# Side-chain swaps in a minibinder against NrdI

Target, protein NrdI: MDTQDTQRERELSAPEIPAETEEGSAALGAVVYFSSASENTSRFIKNCHLEKQGINVYRIPLRPKEPALNVDEPYILVVPTYGGGNPKKAVPVQVKKFLNDPANRAGIQGVIASGNTNFGEAFCAAGDMISAKCKVPFMYYFELMGTQQDREKVTRGVVDFFTRRKTAQANTAQS

Starting binder: MTLDEAIEYLLEKYKGSLTPFEEGRLEKALMMAMKKLGKKELTKEELEEFVKKLIEKHPNSFKALKKQ

This is the structural model for those sequences.
């Protein structure tokens, strides 16, 4: 009893650590996000703990001098809505630059947007614009920093989406 | 129906046809719409019209509902 319990306590420091022998390409899926200096989106994503679910997490660079991000796997995009009510300014320029690269554009599977209800009809307009342009679902949205419920919905939704996608791809490959 | 009743009605009506994102999106959109309009209750007809308009506005977002 004591020997088995002692070994379990020592080994439970990290109970289900995924094998680290695989780099990126073995993930269940990916999330790409942009976050301004407010860091609301960054904190939202960090508190989802997506990496524990097998989801790679990438951040679009804030400053133009940083190296461009290239993501060559399927991903869900999470972005804040800019523009203060002007839909023409709703999508951050850093996100536009990322999506204007055809290799990055090819991987987008859906978009999640945050917004400010004070923007009125432009609330979360970045999600609408990206969904229409890229022909992907506007999967979810939340206000500002989001709530715990928002984080739970996003985490479950992301995992479910990539799980279903993997199953569908396996079935198509077998046909 | 109140907000909670409307959410329950939608979840029951579309149960098994919606992904977790689609469920969350419907719940969120209804909550925000009622708050914006200051409404505490909706009729069933108002709710169904809201859902129809939401799907039409977001043609890429509710693909499972279009199959129904």
């Amino acid at each position: 009893m004591d020997t088995q319990d002692t070994q379990r306590e020592r080994e439970l420091s990290a109970p289900e650590i995924p094998a680290e022998t695989e780099e990126g390409s073995a993930a269940l899926g990916a999330v790409v996000y942009f976050s301004s200096a407010s860091e609301n989106t960054s904190r939202f994503i960090k508190n989802c703990h997506l990496e524990k679910q097998g989801i790679n997490v990438y951040r679009i660079p804030l400053r133009p001098k940083e190296p461009a991000l290239n993501v060559d796997e399927p991903y869900i995009l999470v972005v804040p809505t800019y523009g203060g009510g002007n839909p023409k300014k709703a999508v951050p320029v850093q996100v536009k630059k990322f999506l204007n690269d055809p290799a990055n554009r090819a991987g987008i599977q859906g978009v999640i947007a945050s917004g400010n209800t004070n923007f009125g009809e432009a609330f979360c307009a970045a999600g609408d614009m990206i969904s229409a342009k890229c022909k992907v679902p506007f999967m979810y949205y939340f206000e500002l920093m989001g709530t715990q419920q928002d984080r739970e919905k996003v985490t479950r939704g992301v995992v479910d989406f990539f799980t279903r996608r993997k199953t569908a791809q396996a079935n198509t490959a077998q046909s | 129906m109140t907000l909670d009743e409307a959410i329950e009605y939608l979840l029951e009506k579309y149960k098994g046809s919606l992904t977790p994102f689609e469920e969350g999106r419907l719940e969120k959109a209804l909550m925000m719409a009622m708050k914006k309009l200051g409404k505490k209750e909706l009729t069933k007809e108002e709710l169904e019209e809201f859902v129809k308009k939401l799907i039409e506005k977001h043609p890429n977002s509710f693909k499972a509902l279009k199959k129904q």

All structures and binding outcomes here were computed, and none was measured.

## Round 1: N60Y

The binder's loop residue N60 hydrogen-bonded to the backbone of target S131 and lay against K135 and V136. With N60Y, computed binding went up, making this design the incumbent. Tyrosine gave up the hydrogen bond and rested on target A132, K135 and V136. Covering this largely nonpolar patch with a ring was probably worth more than the polar contact.

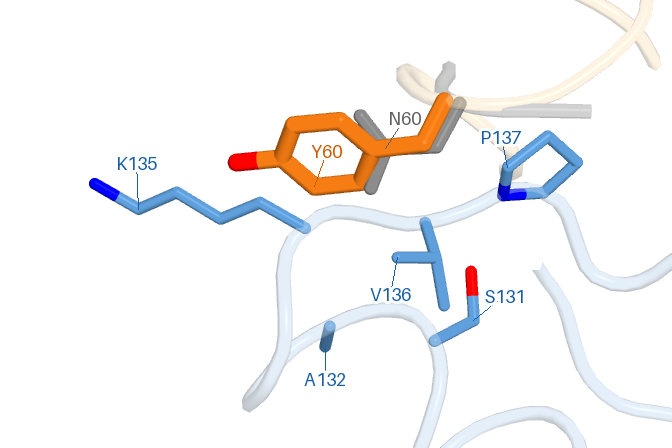
N60Y near target S131, A132, K135 and V136, with the old side chain gray, the new one orange and target residues blue. The close-ups each come from a single predicted structure, whose polar contacts are dashed; the text counts only contacts that most of the models share.

## Round 2: R25Y+S61V

R25, in the binder's second helix, lay along target F138 through Y141. Both it and loop residue S61 hydrogen-bonded to the F138 backbone. The pair was predicted to diminish binding and was dropped. Y25 touched only target F138 and Y141, V61 leaned on F138, and both hydrogen bonds disappeared. Either swap could have been responsible.

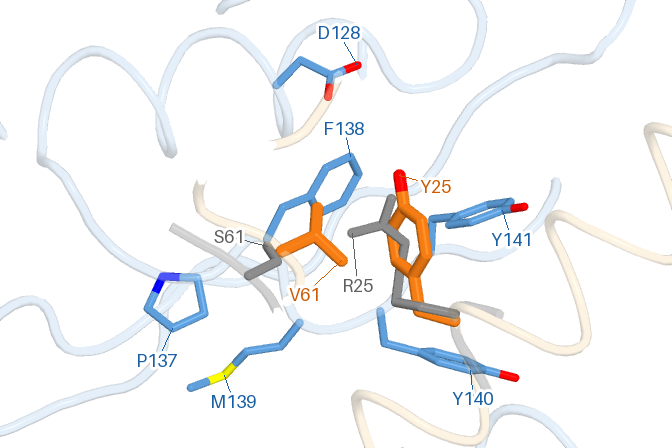
R25Y+S61V beside target F138, M139, Y140 and Y141.

## Round 3: F21Q+K28Y

In the same helix, F21 nestled among target I112, M139, Y140, V154, G157 and V158. K28 lay against target Y140 and Y141, hydrogen-bonded with Y141 and formed a salt bridge to D150. Computed binding fell sharply, and the incumbent stayed. No reliable binding arrangement emerged. A polar amide plausibly suited the hydrophobic pocket poorly, though the tyrosine may also have contributed.

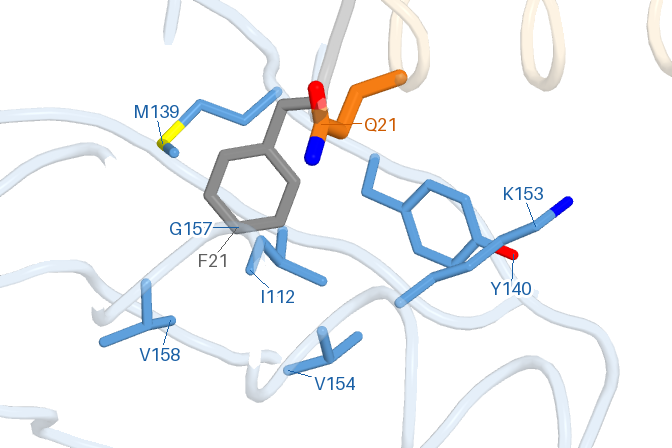
F21Q among target I112, M139, Y140, V154 and V158.

## Round 4: R25A+E27N

Binder R25 covered target F138 through Y141, while E27 only grazed K153. Predicted binding was reduced, so neither swap was kept. A25 scarcely reached the target, N27 found no lasting partner, and binder T19 lost touch with target R164. Stripping position 25 to a methyl group seemed the likelier cost, since E27 had offered little contact.

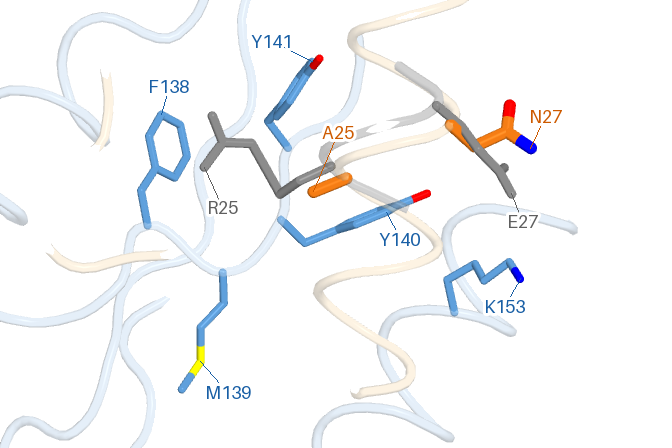
R25A+E27N with target F138 through Y141 and K153.

## Round 5: K28R+Y60D

Binder K28 linked target Y140, Y141 and D150, and Y60 covered A132, K135 and V136. Computed binding went down, and the incumbent stood. R28 preserved the salt bridge and a hydrogen bond to the Y141 backbone while shifting from Y140 toward F142. D60 merely brushed target P137. Losing the ring was the more apparent cause, although arginine's effect was not isolated.

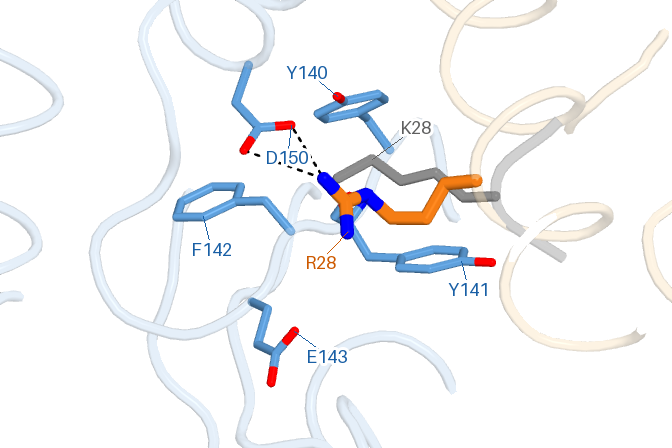
K28R near target Y140, Y141, F142 and D150.

## Round 6: P20D+K28H

P20, at the start of the binder's second helix, rested on target D160, and K28 engaged Y140, Y141 and D150. These swaps were predicted to diminish binding greatly and were discarded. D20 gained a salt bridge to target R156, but H28 retained only packing on Y141, and binder T19 left target R164. The shorter histidine apparently could not reproduce lysine's polar contacts, and the new charge pair did not compensate.

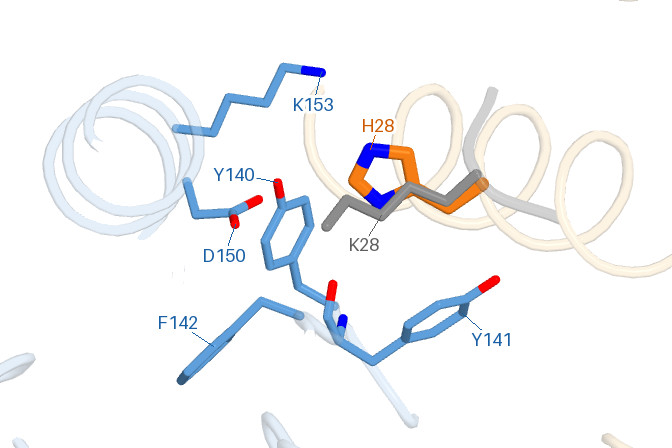
K28H beside target Y140, Y141 and D150.

## Round 7: K28Q

This swap changed only the binder lysine that contacted target Y140, Y141 and D150. Predicted binding was essentially unchanged, and K28 was retained. Glutamine lost the salt bridge but still lay against both tyrosines and hydrogen-bonded to the Y141 backbone. Binder R25 and A29 lost contacts with Y141. The positive charge therefore looked dispensable when a flexible, polar side chain did the rest of the job.

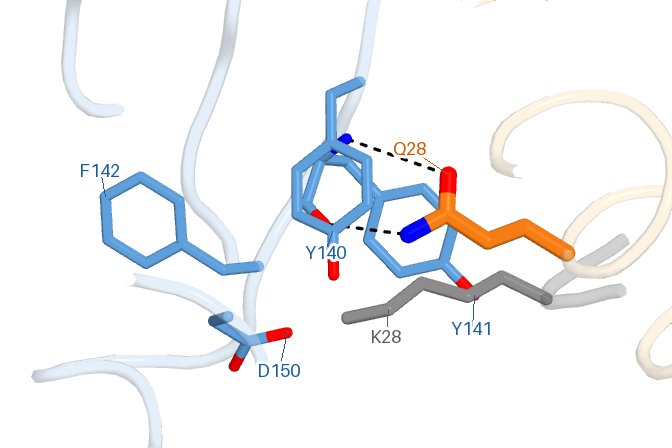
K28Q near target Y140, Y141 and D150.

## Round 8: R25N+E27N

Binder R25 spanned target F138 through Y141, and E27 sat at the edge of K153. Predicted binding was severely reduced, leaving the incumbent in place. The complex could not be modelled with confidence. Because round 4 also included E27N, the steeper drop suggested that asparagine suited position 25 even less than alanine, perhaps by placing a short polar group against nonpolar surface.

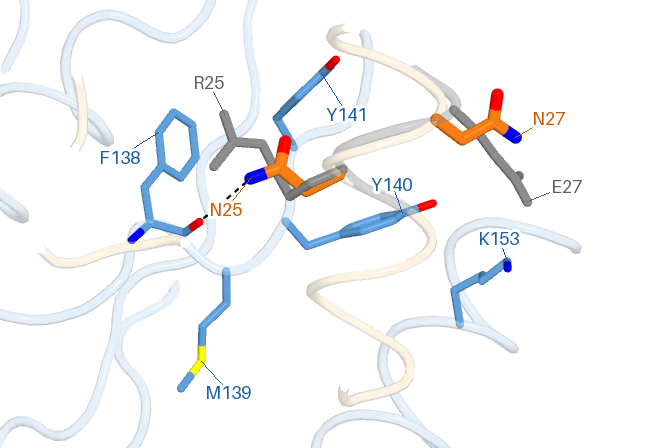
R25N+E27N beside target F138 through Y141 and K153.

## Round 9: P20N+F21E

Binder P20 touched target D160, and F21 filled the pocket lined by I112, M139, Y140 and V158. Computed binding went far down, and the pair was set aside. No dependable placement of the binder was found. Burying a carboxylate among hydrophobic side chains is costly, which made F21E the main suspect without clearing P20N.

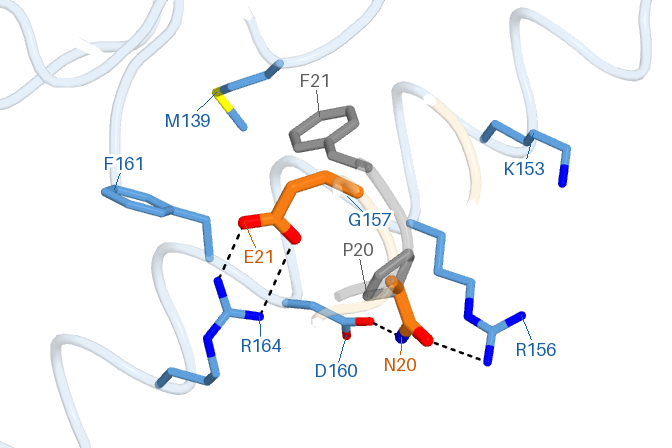
P20N+F21E near target M139, R156, G157 and D160.

## Round 10: F21N+R25W

Binder F21 occupied the hydrophobic pocket, and R25, a helical turn later, followed target F138 through Y141. The combination was predicted to diminish binding drastically and was not kept. Its position on the target was uncertain. As in rounds 3 and 9, a polar residue at 21 accompanied the loss, though tryptophan's bulk could have added to it.

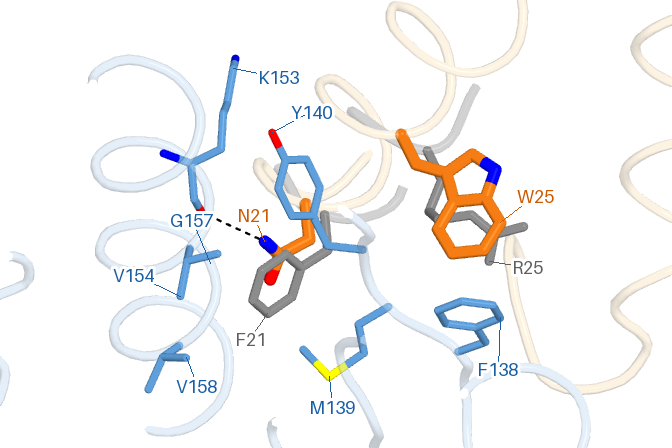
F21N+R25W among target F138, M139, Y140, V154 and V158.

## Round 11: G24K+A29L

Binder G24 lightly touched target Y140, and the backbone of A29 hydrogen-bonded to Y141. Predicted binding was greatly reduced, so both original residues remained. The model produced no trustworthy complex. These small residues probably let the helix approach the tyrosines closely, and enlarging one or both may have crowded them.

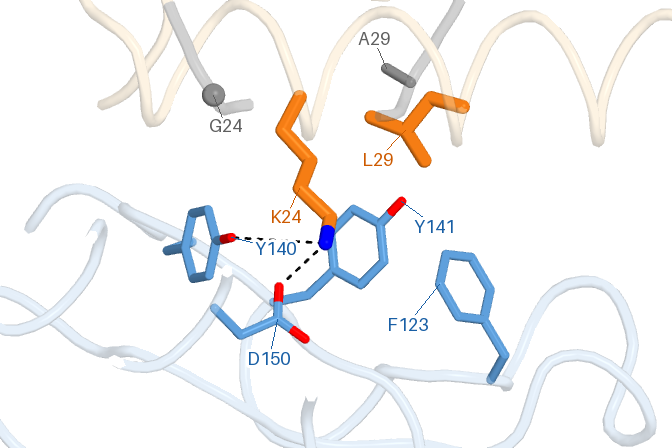
G24K+A29L near target F123, Y140, Y141 and D150.

## Round 12: R25F+A29S

Binder R25 lay over target F138 through Y141 with a hydrogen bond to the F138 backbone, while A29 bonded to Y141 through its own backbone. Computed binding went up substantially, and this design became the incumbent.

F25 packed against target F138, M139 and Y141. S29 kept the backbone bond and added a side-chain hydrogen bond to Y141. Elsewhere, binder P20 reached target R156 and Y60 reached P137, while S61 lost its bond to F138. A nonpolar ring and a small hydroxyl plausibly complemented this aromatic surface, but their shares could not be separated. Tyrosine in round 2 had come with different partners, so it gave no clean comparison with phenylalanine.

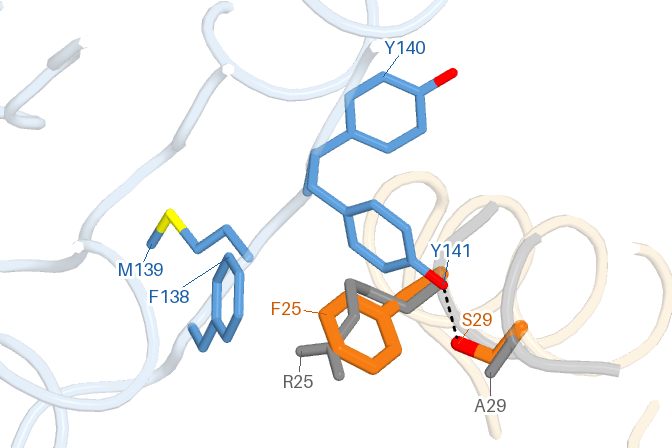
R25F+A29S against target F138, M139, Y140 and Y141.

## Round 13: P20E

Binder P20 now rested on target R156 and D160. With P20E, predicted binding stayed about level, and the incumbent held. E20 formed salt bridges with target K153 and R156, plus backbone hydrogen bonds to K153 and D160. Meanwhile, binder E27 lost its own salt bridge to K153. That exchange, and competition from water, may explain why the added contacts brought no clear gain.

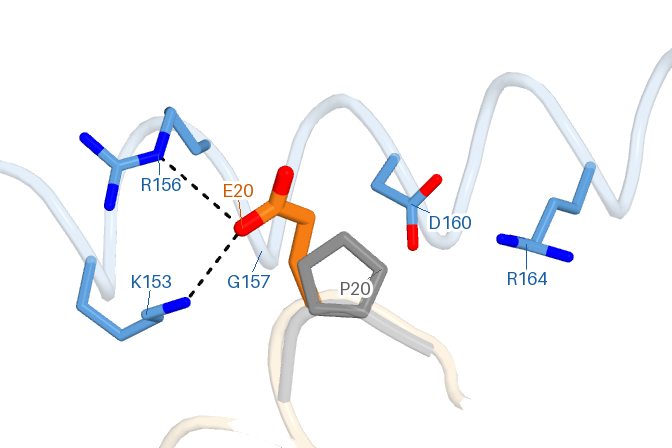
P20E near target K153, R156 and D160.

## Round 14: K28E

Binder K28 hydrogen-bonded to target Y140 and the Y141 backbone, packed on Y141 and paired with D150. Reversing its charge was predicted to diminish binding, so lysine stayed. E28 kept only the packing and placed a negative charge near D150. Given the earlier tolerance of glutamine, repulsion and lost hydrogen bonds were likelier causes than the missing salt bridge alone.

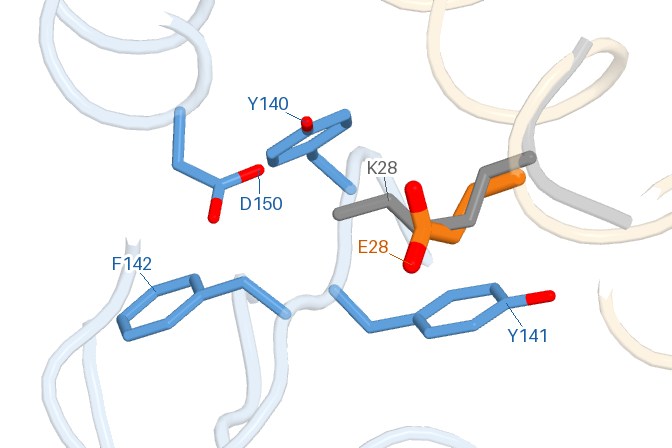
K28E beside target Y140, Y141 and D150.

## Round 15: P20K+L47I

Binder P20 contacted target R156 and D160, whereas L47, in the third helix, had no steady contact with the target. Predicted binding was improved, and both swaps entered the incumbent. K20 lay against D160 and hydrogen-bonded to it through its backbone, while I47 still made no lasting target contact. Binder F21 additionally reached target I76 and F161.

Replacing proline frees a backbone NH and may have let F21 settle better. However, E20 had also bonded to D160 without a gain, so lysine's charge or an indirect effect of I47 may have mattered.

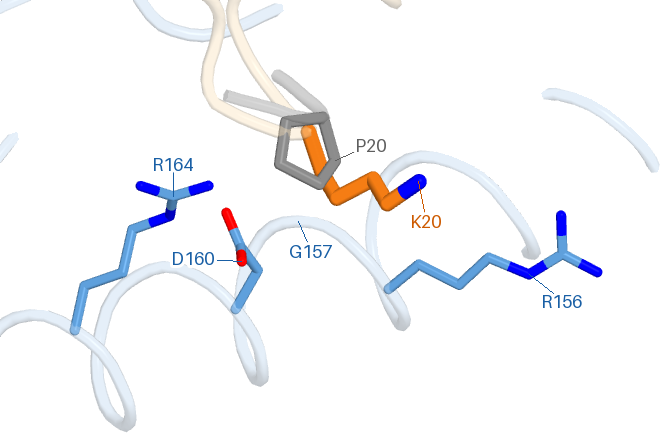
P20K near target R156, G157, D160 and R164.

## Round 16: K20P+Y60N

These swaps restored starting residues where binder K20 bonded to target D160 and Y60 covered K135, V136 and P137. Computed binding went down steeply, and the reversions were rejected. P20 lost the backbone bond, and binder F21 lost target F161. N60 regained its bond to target S131 but packed only on V136. Binder H58 and S61 also recovered hydrogen bonds, to target D128 and F138. As in round 1, nonpolar coverage seemed more valuable than these polar links, although the proline may have shared the cost.

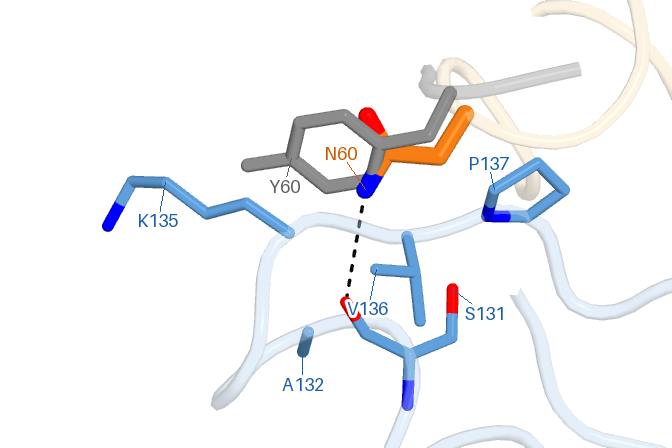
Y60N beside target S131, K135, V136 and P137.

## Round 17: T19V+F25W

The binder's loop residue T19 leaned on target R164, and F25 covered F138 through Y141. Predicted binding was markedly reduced, and the incumbent was kept. V19 and W25 touched the same target residues as their predecessors, though binder K36 lost a salt bridge to target E121. The contacts did not explain so large a drop. An oversized indole or the loss of threonine's hydroxyl remained possible causes.

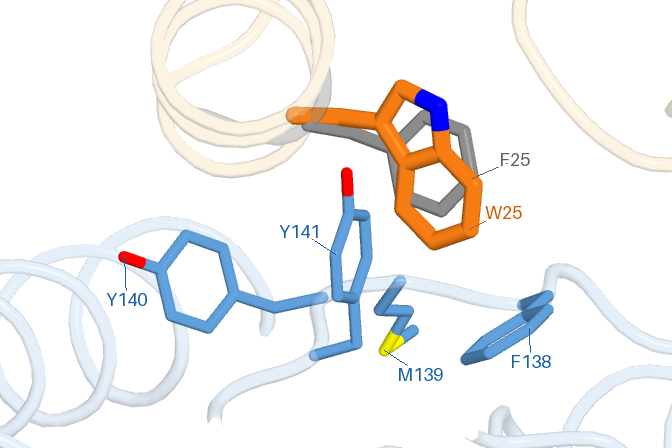
F25W over target F138, M139, Y140 and Y141.

## Round 18: F21L+S29E

Binder F21 contacted target I76, I112, M139, Y140, G157, V158 and F161, and S29 hydrogen-bonded to Y141. The pair was predicted to diminish binding and was not adopted. L21 reached only target M139, Y140 and G157. E29 still bonded to Y141 and packed on it, but lacked the backbone bond. Leucine probably underfilled the pocket, although the larger, charged residue at 29 may also have hurt.

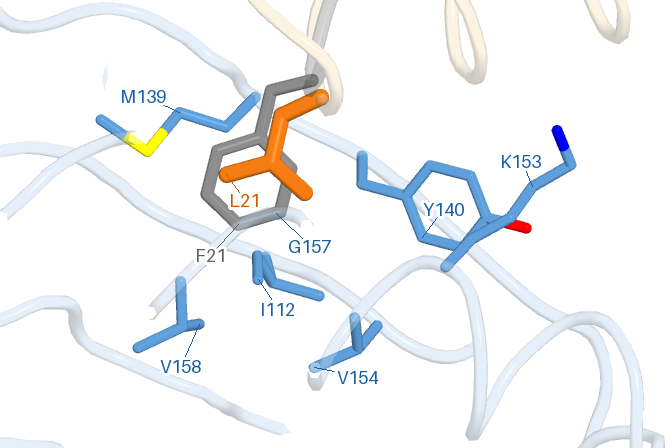
F21L among target I112, M139, Y140, G157 and V158.

## The final design

The best design came from round 15 and carried P20K+R25F+A29S+L47I+N60Y. Its predicted binding was greatly improved over the start, and its interface was modelled with confidence.

Final binder: MTLDEAIEYLLEKYKGSLTKFEEGFLEKSLMMAMKKLGKKELTKEEIEEFVKKLIEKHPYSFKALKKQ

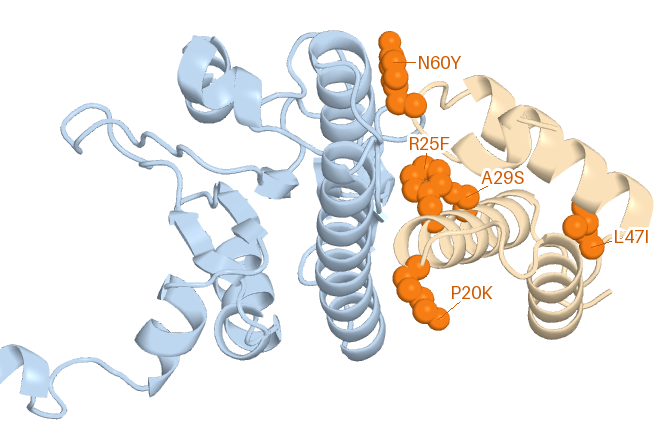
The final complex, with the target pale blue, the binder pale orange and side chains that differ from the start as orange spheres.

## What NrdI wants from a binder

The predictions favored phenylalanine at binder position 21, filling the pocket around target I112, M139, Y140 and V158. Phenylalanine at 25 and serine at 29, introduced together, suited the target's F138 through Y141 stretch. Tyrosine at 60, covering target K135 through P137, was the only gain traced to a single swap.

Binder position 28 favored a flexible hydrogen-bond donor, lysine or glutamine, beside target Y141 and D150. Lysine at 20, next to target D160, was favored in combination with I47. The final interface also included binder T19 on target R164, M32 on F123, and salt bridges from binder E27 and K36 to target K153 and E121, none tested alone.

The predictions argued against a negative charge at binder position 28. With less certainty, because the swaps came in pairs, they disfavored polar or smaller residues at 21, short side chains or tryptophan at 25, added bulk at 24 and 29, and aspartate at 60. Overall, they favored well-fitted aromatic rings and a small hydrogen-bonding residue beside target Y141 over additional salt bridges.